The target is a nucleotidyl transferase AbiEii/AbiGii toxin family protein from Amycolatopsis.

Target sequence: MYPLEDVVSDKICALYTGYGAGGVGTSTRYKDLVDLILIAVKSTLPGEFTHRIVHLEAERRRTTGTPVRFPDRFAAPGEDWTGGYAGAARGVGALPSDLRTLDGAFALADAFITPLVQPAPPPGLWYPSERTWR

Starting minibinder sequence: QTFRELYFEFYELYREIRRGGGPSPEEVEILERYFSELMRRYEEEERSEPPKYDIDVMKHLLSRAFELLEEIRRLAQ

Structure prediction before any mutation:
């Protein structure tokens, strides 16, 4: 069993990893966002602890040469993500149909991910039925 | 040492055990001592009026700690 906080940290860091010369390339791991959305609809997570694990993992990657740069808010990592996310979400039975497009998933992704990438942690727990940290 | 720091230490030991290929009896005992202390602090905080720490978060973390400890106990069999 892999702790969910480790899964979340890996996938968030992967979304915002630069690569190539100067770290200017953007992620094409579209499935990582689909997986994050699945976690967000199914799972309760502790805000402060999850935030801590995310930032510790980002720092670990930075010290080993992987350029992880978090945005101020959730943003698609690159231009190709409208198509890429939809392709990766296609046929994912556990995923509600309205969340199979990037536009449909955007508000949920922002609610879930934005507080985890900011300097201060979200409060309380993530409540998947309410789609909020409280 | 706060409940949150105690849970983080429990979590890190759990990860080290899994990375190391399985628990020793000593590692199981140490995790069990961490869990007992987490439980004790939760029970003390639950009785507080008002509680100083978010009881719902403590309960969630304690439940997760129990699940992780049970996994380790199964691996030790």
């Amino acid at each position: 069993m892999y702790p969910l906080e480790d899964v979340v940290s890996d996938k968030i860091c992967a979304l915002y990893t630069g690569y190539g010369a100067g770290g200017v390339g953007t992620s094409t791991r579209y499935k990582d966002l689909v997986d994050l959305i699945l976690i967000a609809v199914k799972s309760t997570l502790p805000g402060e602890f999850t935030h801590r694990i995310v930032h510790l993992e980002a720092e670990r990657r930075r010290t080993t040469g992987t350029p992880v740069r978090f945005p101020d808010r959730f943003a698609a990592p690159g231009e190709d993500w409208t198509g890429g996310y939809a392709g990766a979400a296609r046929g994912v039975g556990a995923l509600p149909s309205d969340l199979r497009t990037l536009d449909g998933a955007f508000a949920l992704a922002d609610a879930f991910i934005t507080p985890l990438v900011q300097p201060a942690p979200p409060p309380g727990l993530w409540y998947p039925s309410e789609r909020t940290w409280r | 040492q706060t409940f949150r720091e105690l849970y983080f230490e429990f979590y890190e030991l759990y990860r080290e055990i899994r990375r190391g290929g399985g628990p020793s009896p000593e590692e199981v005992e140490i995790l069990e001592r961490y869990f007992s202390e987490l439980m004790r602090r939760y029970e003390e905080e639950e009785r507080s009026e008002p509680p100083k720490y978010d009881i719902d978060v403590m309960k969630h973390l304690l439940s997760r700690a129990f699940e992780l400890l049970e996994e380790i106990r199964r691996l030790a069999q």

All structures and binding effects described here are model predictions, and experiments might show something different.

## Mutant 1: Y11L

The substitution Y11L, in the binder's first helix, makes the design far less likely to bind, by the model. In the parent, here the starting design, Y11 lies against target residues P3, D6, F49 and I53 and forms a hydrogen bond with D6. With leucine in its place, the model cannot position the binder reliably. Leucine is hydrophobic but shorter than tyrosine and has no hydroxyl, so it probably cannot serve a site that combines nonpolar surface with an acidic side chain.

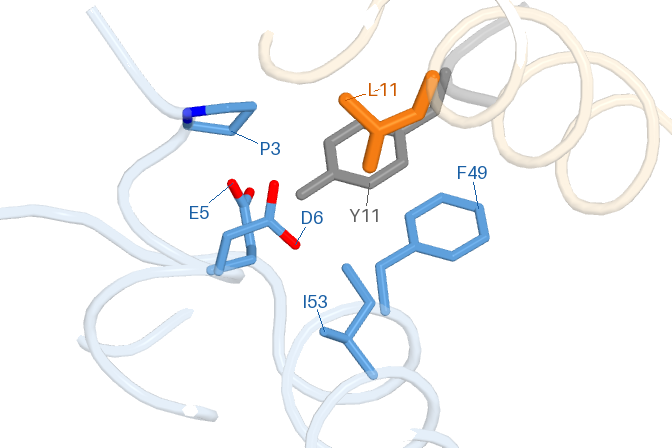
Y11L beside target P3, E5, D6, F49 and I53, with the old side chain in gray, the new one in orange and the target's residues in blue. Throughout, dashed lines are the polar contacts of just the one model drawn; the text goes by what most predictions agree on, which may be fewer bonds.

## Mutant 2: E71F

E71F, in the third helix, comes out ahead in the prediction. The glutamate only grazes target M1, whereas the phenylalanine rests against it, and an aromatic ring is a more natural partner for methionine than a carboxylate is. The first helix also gains contacts: binder F8 now reaches target F49 and I53, and Y11 adds a hydrogen bond to the backbone of target D6. The benefit may therefore reflect both local packing and a closer overall fit. This mutant becomes the parent.

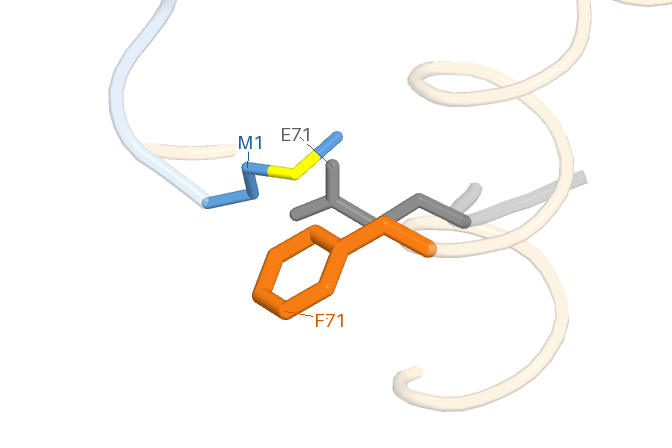
E71F beside target M1.

## Mutant 3: Y7Q/E67M

The double substitution Y7Q/E67M ranks far lower than the parent. Q7, in the first helix, still touches target F49, as the tyrosine did, but without an aromatic face. In the third helix, E67 only brushes target M1, and M67 finds no lasting partner. The binder shifts, losing the salt bridge from its E5 to target R52 and the hydrogen bond from Y11 to the target D6 backbone. Weaker packing against F49 is a plausible cause, although this mutant alone cannot separate the two substitutions.

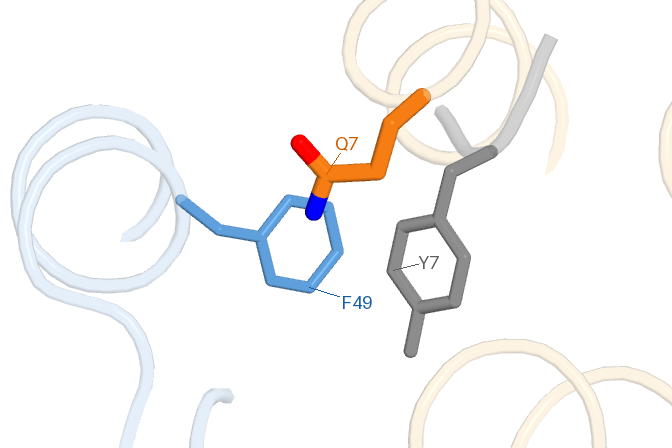
Y7Q beside target F49.

## Mutant 4: Y7F

Y7F is predicted to destabilize the complex severely. The ring stays against target F49, but contacts change around it. Binder R18 gains a salt bridge with target D6, and binder L61 and L68 pick up target F49 and P3, respectively. Meanwhile, binder E5 loses its salt bridge with target R52, and F8 leaves target I53 and L56. The new contacts apparently do not compensate for the old. Since Y7 shows no hydrogen bond to the target, the contacts do not explain why removing its hydroxyl has such consequences.

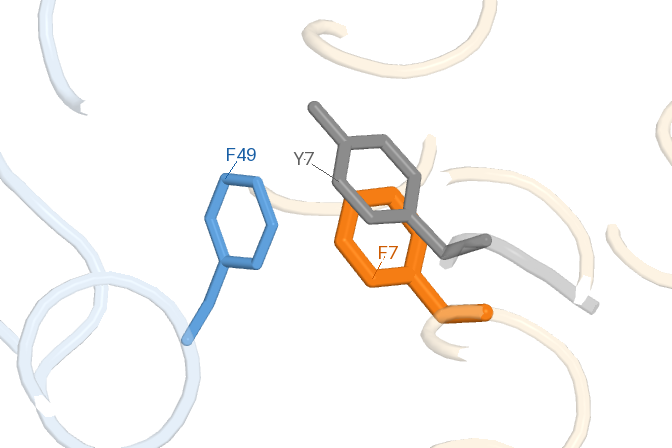
Y7F beside target F49.

## Mutant 5: F8L/R18I

With F8L/R18I, both in the first helix, the design is far inferior by the score. F8 spans target F49, R52, I53 and L56 along one helical face, while the smaller L8 retains only F49 and R52. R18 has marginal contact with target M1, and I18 settles against target Y2. Binder Y11 gains contact with target E5, but the bridge from the binder's own E5 to target R52 disappears. Reduced coverage of the hydrophobic face is a likely contributor, though the effect of R18I is not isolated.

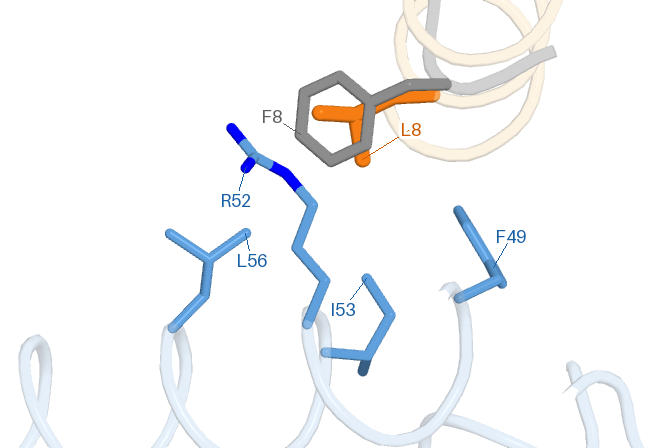
F8L beside target F49, R52, I53 and L56.

## Mutant 6: H60F

H60F ranks about level with the parent. Histidine and phenylalanine at this third-helix position both lie against the target loop residues T44, P46 and L125. This suggests that the site accepts a flat ring of roughly this size, and that making the ring more hydrophobic brings no net advantage. The parent keeps H60.

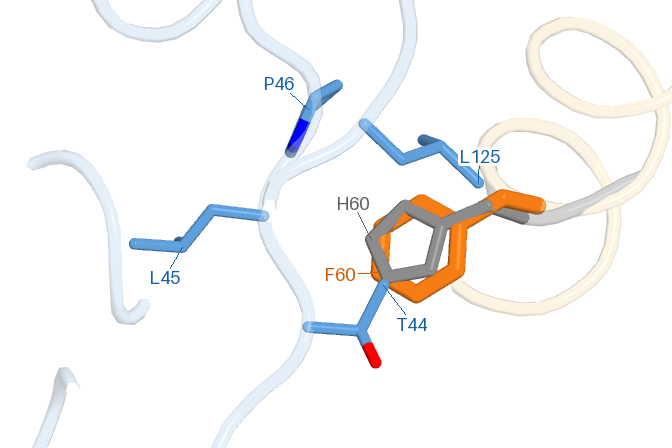
H60F beside target T44, L45, P46 and L125.

## Mutant 7: E67M

On its own, E67M comes out behind in the prediction. Methionine makes a real contact with target M1, which the glutamate only skims, so the contacts do not account for the decline. An added hydrophobic contact is evidently no guarantee of improvement. The penalty is smaller than that of Y7Q/E67M, which suggests that Y7Q contributes to the larger loss in that mutant.

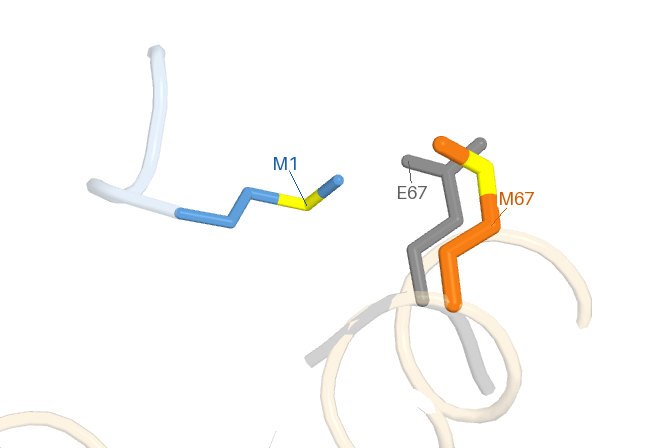
E67M beside target M1.

## Mutant 8: V57L

By the model, V57L leaves the binder much less likely to bind. V57, in the third helix, sits against G124 and L125 in a loop near the target's C terminus. The leucine mutant yields no dependable binding arrangement. Because glycine has no side chain, the binder approaches the target backbone here, and the longer reach of leucine may be hard to accommodate.

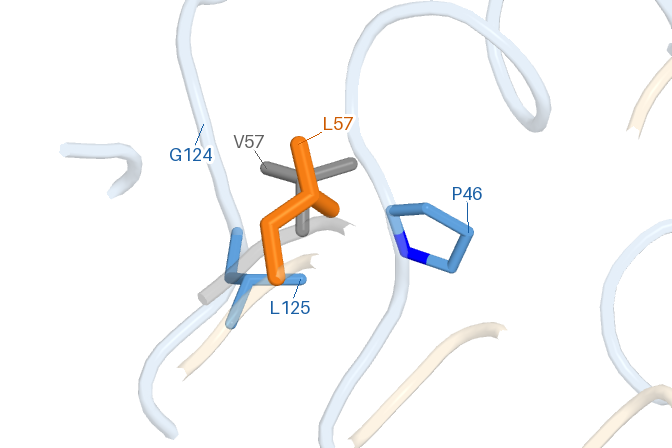
V57L beside target P46, G124 and L125.

## Mutant 9: L61Q/L68Y

L61Q/L68Y, a pair of third-helix substitutions, is predicted to stabilize the complex. Q61 preserves the contact that leucine made with target P46. Whereas L68 hardly reaches target M1 and P3, Y68 lies against both, and binder R64 gains packing with target L4. Aromatic rings pair well with proline and methionine, so fuller coverage of the target's N terminus is an attractive explanation, but neither substitution can be credited alone. Both join E71F in the new parent.

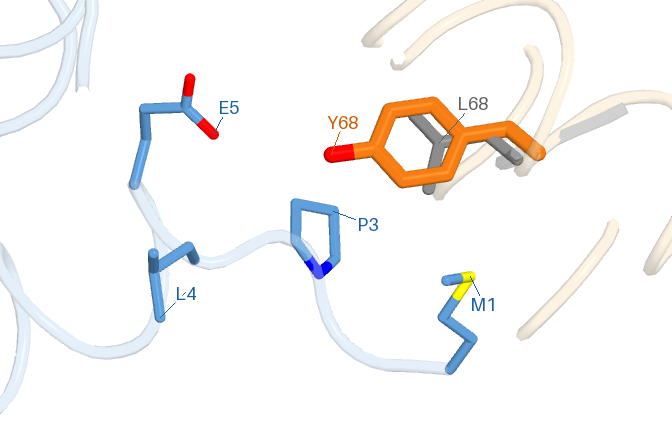
L68Y beside target M1, P3, L4 and E5.

## Mutant 10: R4Y

R4Y leaves the ranking essentially unchanged. Near the start of the first helix, R4 leans on target E48 and forms a salt bridge with it, while Y4 has no persistent contact with the target. Binder R64 also loses its contact with target L4. The E48 bridge thus appears dispensable in this setting, perhaps because a charge pair at the rim of an interface competes with water. R4 is retained.

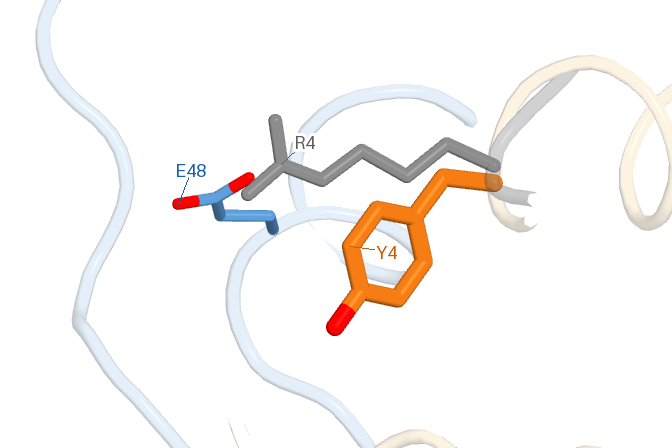
R4Y beside target E48.

## Mutant 11: Y11R/V57A

Y11R/V57A falls far behind the parent in the prediction. The binder adopts a different pose, in which neither new residue holds on to the target. Lost are the packing of Y11 against target P3, D6, F49 and I53, its hydrogen bonds to the side chain and backbone of D6, and the contact of V57 with target G124 and L125. Arginine could in principle pair with D6, but its charge probably suits the nonpolar neighbours poorly, and alanine may be too short to reach the loop. Their separate costs are unknown.

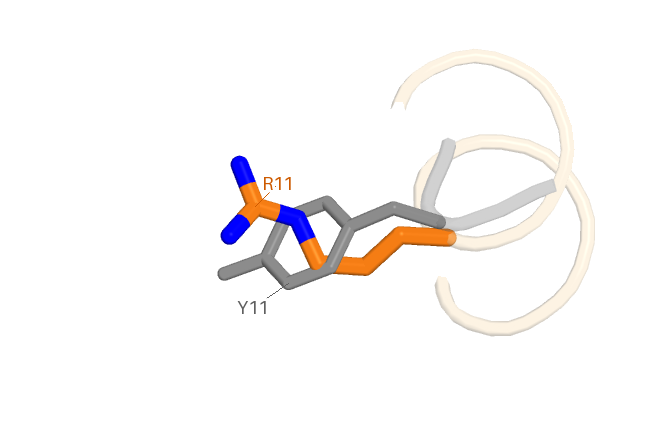
Y11R, with the old binder laid onto the new pose and no target residue near enough to be drawn.

## Mutant 12: E5W/Y11N

The model finds E5W/Y11N far less likely to bind than the parent. Again the binder takes up another pose. W5 cannot reproduce the salt bridge from binder E5 to target R52 and finds no stable contact of its own. N11 keeps only target P3 from the tyrosine's set of partners. Asparagine can form hydrogen bonds but presumably lacks the length and surface this site needs, although the lost salt bridge may contribute too.

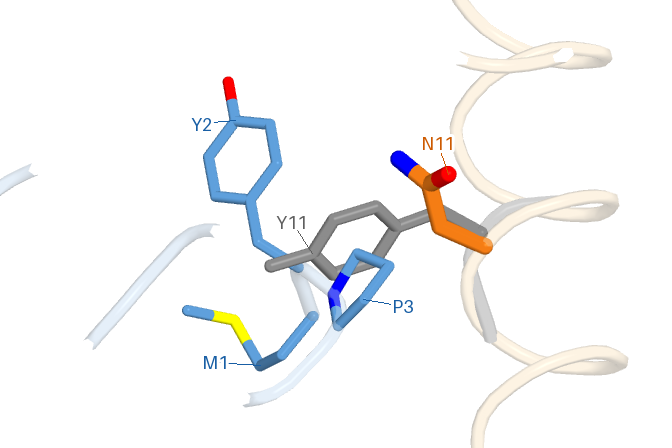
Y11N beside target M1, Y2 and P3, with the old binder laid onto the new pose.

## Mutant 13: R4L/E67A

R4L/E67A is predicted to destabilize the complex greatly. Leucine at binder position 4 touches target E48 and F49 but gives up the arginine's salt bridge with E48. A67 touches target M1, as E67 does in the current parent. Elsewhere, binder E5, R18 and R64 lose their contacts with target R52, Y2 and L4, respectively. Since R4Y removes the E48 bridge at no evident cost, that loss alone is an unlikely explanation. The wider loosening may matter more, but it cannot be assigned to either substitution.

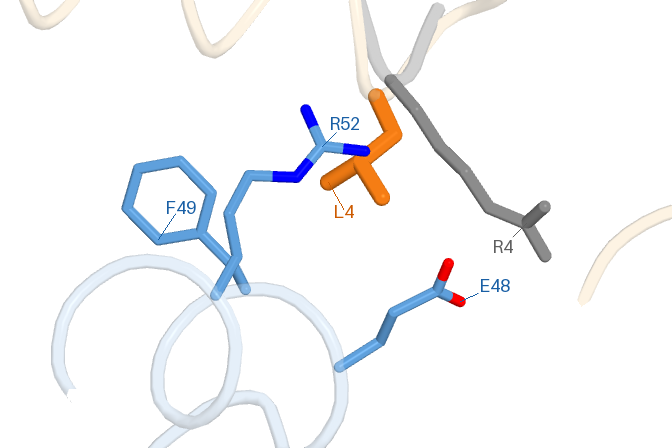
R4L beside target E48, F49 and R52.

## Mutant 14: F8W/R18V

By the score, F8W/R18V is greatly inferior. In the parent, F8 covers target F49, R52, I53 and L56, and R18 now lies along target M1 and Y2. The mutant cannot be placed on the target with confidence. Tryptophan may be too bulky for the site, while valine is short and a poor helix former. Together with F8L/R18I, this hints at a preference for phenylalanine at position 8, but both mutants also remove R18, which could matter in its own right.

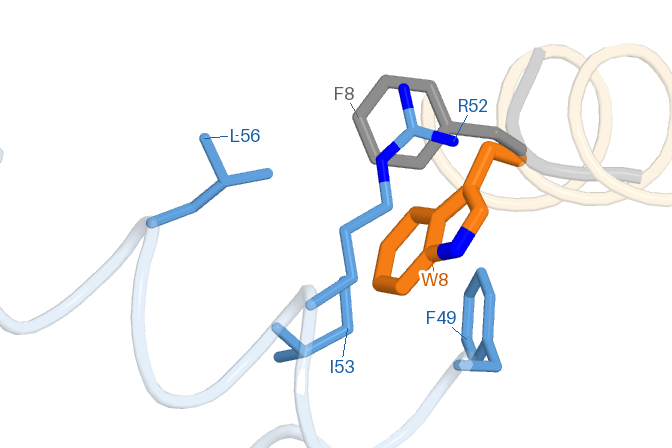
F8W beside target F49, R52, I53 and L56, with the mutant laid onto the earlier design's pose.

## Mutant 15: V57I/Q61L

V57I/Q61L ranks lower than the parent. I57 maintains the valine's contacts with target G124 and L125, and the restored L61 reaches target F49 as well as P46, the partner of Q61. However, binder Y11 no longer packs against target D6, and R64 loses both its contact with target L4 and its hydrogen bond to the target T44 backbone. The extra hydrophobic bulk may ease the binder away from these partners. Because V57I accompanies the reversal, the result does not establish that glutamine is better than leucine at position 61.

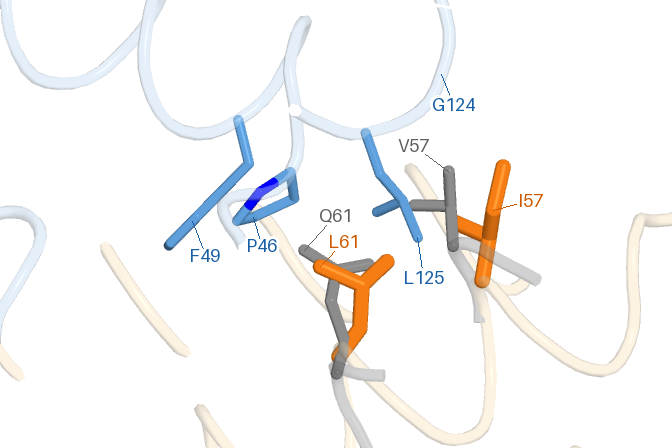
V57I/Q61L beside target P46, F49, G124 and L125.

## Mutant 16: Y11I

Y11I comes out a long way behind in the prediction. Isoleucine touches only target F49, giving up the tyrosine's packing with P3, D6 and I53 and its hydrogen bonds to D6. As with Y11L, a single aliphatic replacement is enough to cause a large loss. The site seems to need the reach, ring and hydroxyl of tyrosine, although these mutants do not distinguish among those features.

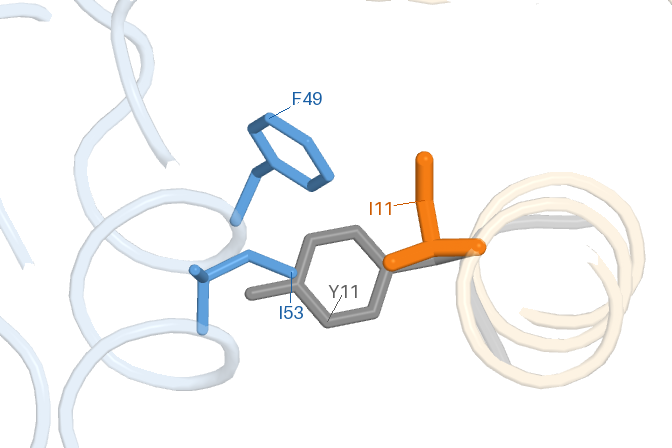
Y11I beside target F49 and I53, with the old binder laid onto the new pose.

## Mutant 17: H60R

H60R is predicted to be strongly destabilizing to the complex. In the parent, H60 nestles against target T44, P46 and L125 and forms a hydrogen bond with the T44 backbone. The mutant moves to a different pose, where the new arginine lies near a like charge, the target's own R60. That proximity may be a consequence of the move rather than its cause. Given the tolerance of phenylalanine in the earlier parent, the original site probably prefers a compact ring to a long, charged side chain.

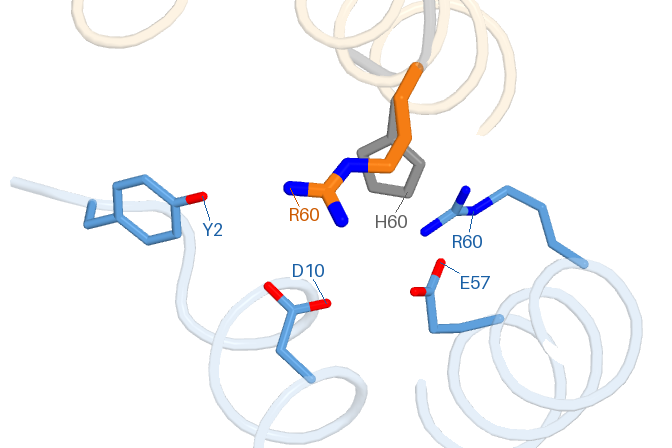
Binder H60R beside target Y2, D10, E57 and R60, with the old binder laid onto the new pose.

## The resulting design and the target's preferences

The best design carries L61Q/L68Y/E71F. It ranks far higher than the starting design, and its interface is predicted with confidence.

Final sequence: QTFRELYFEFYELYREIRRGGGPSPEEVEILERYFSELMRRYEEEERSEPPKYDIDVMKHQLSRAFEYLEFIRRLAQ

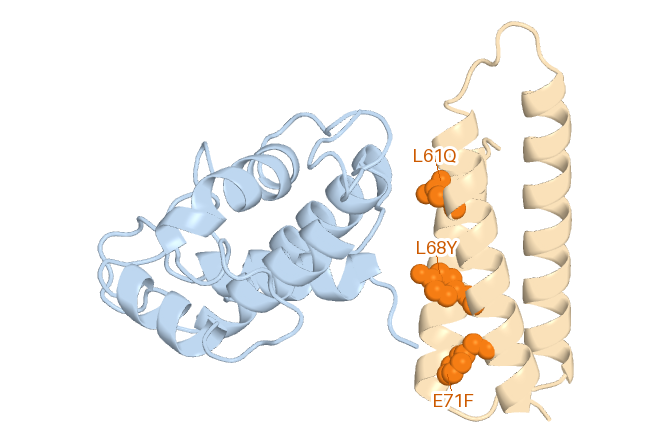
The whole final complex, with the target in pale blue, the binder in pale orange and the side chains that differ from the start as orange spheres.

The predictions favor a binder whose first helix presents aromatic side chains to the target surface around F49 and I53. Y11 has the strongest support, joining hydrophobic packing to hydrogen bonds with target D6. Y7 is favored even over phenylalanine, and F8 appears well sized, though it is changed only together with R18. Among the charged contacts, the bridge from binder E5 to target R52 is lost in several poorly ranked mutants and seems worth preserving, whereas the one from R4 to target E48 can be spared. Binder Y14, R15 and R64 also contact the target, at its N-terminal residues, but their preferences are untested.

On the third helix, the predictions favor a compact valine at position 57 against target G124 and L125, and a histidine or phenylalanine ring at position 60. Both improvements add an aromatic residue against the target's N terminus: F71 on M1, and Y68, introduced with Q61, on M1 and P3. They argue against replacing Y7 or Y11, enlarging V57, placing arginine at position 60, or exchanging E67 for methionine merely to add hydrophobic contact.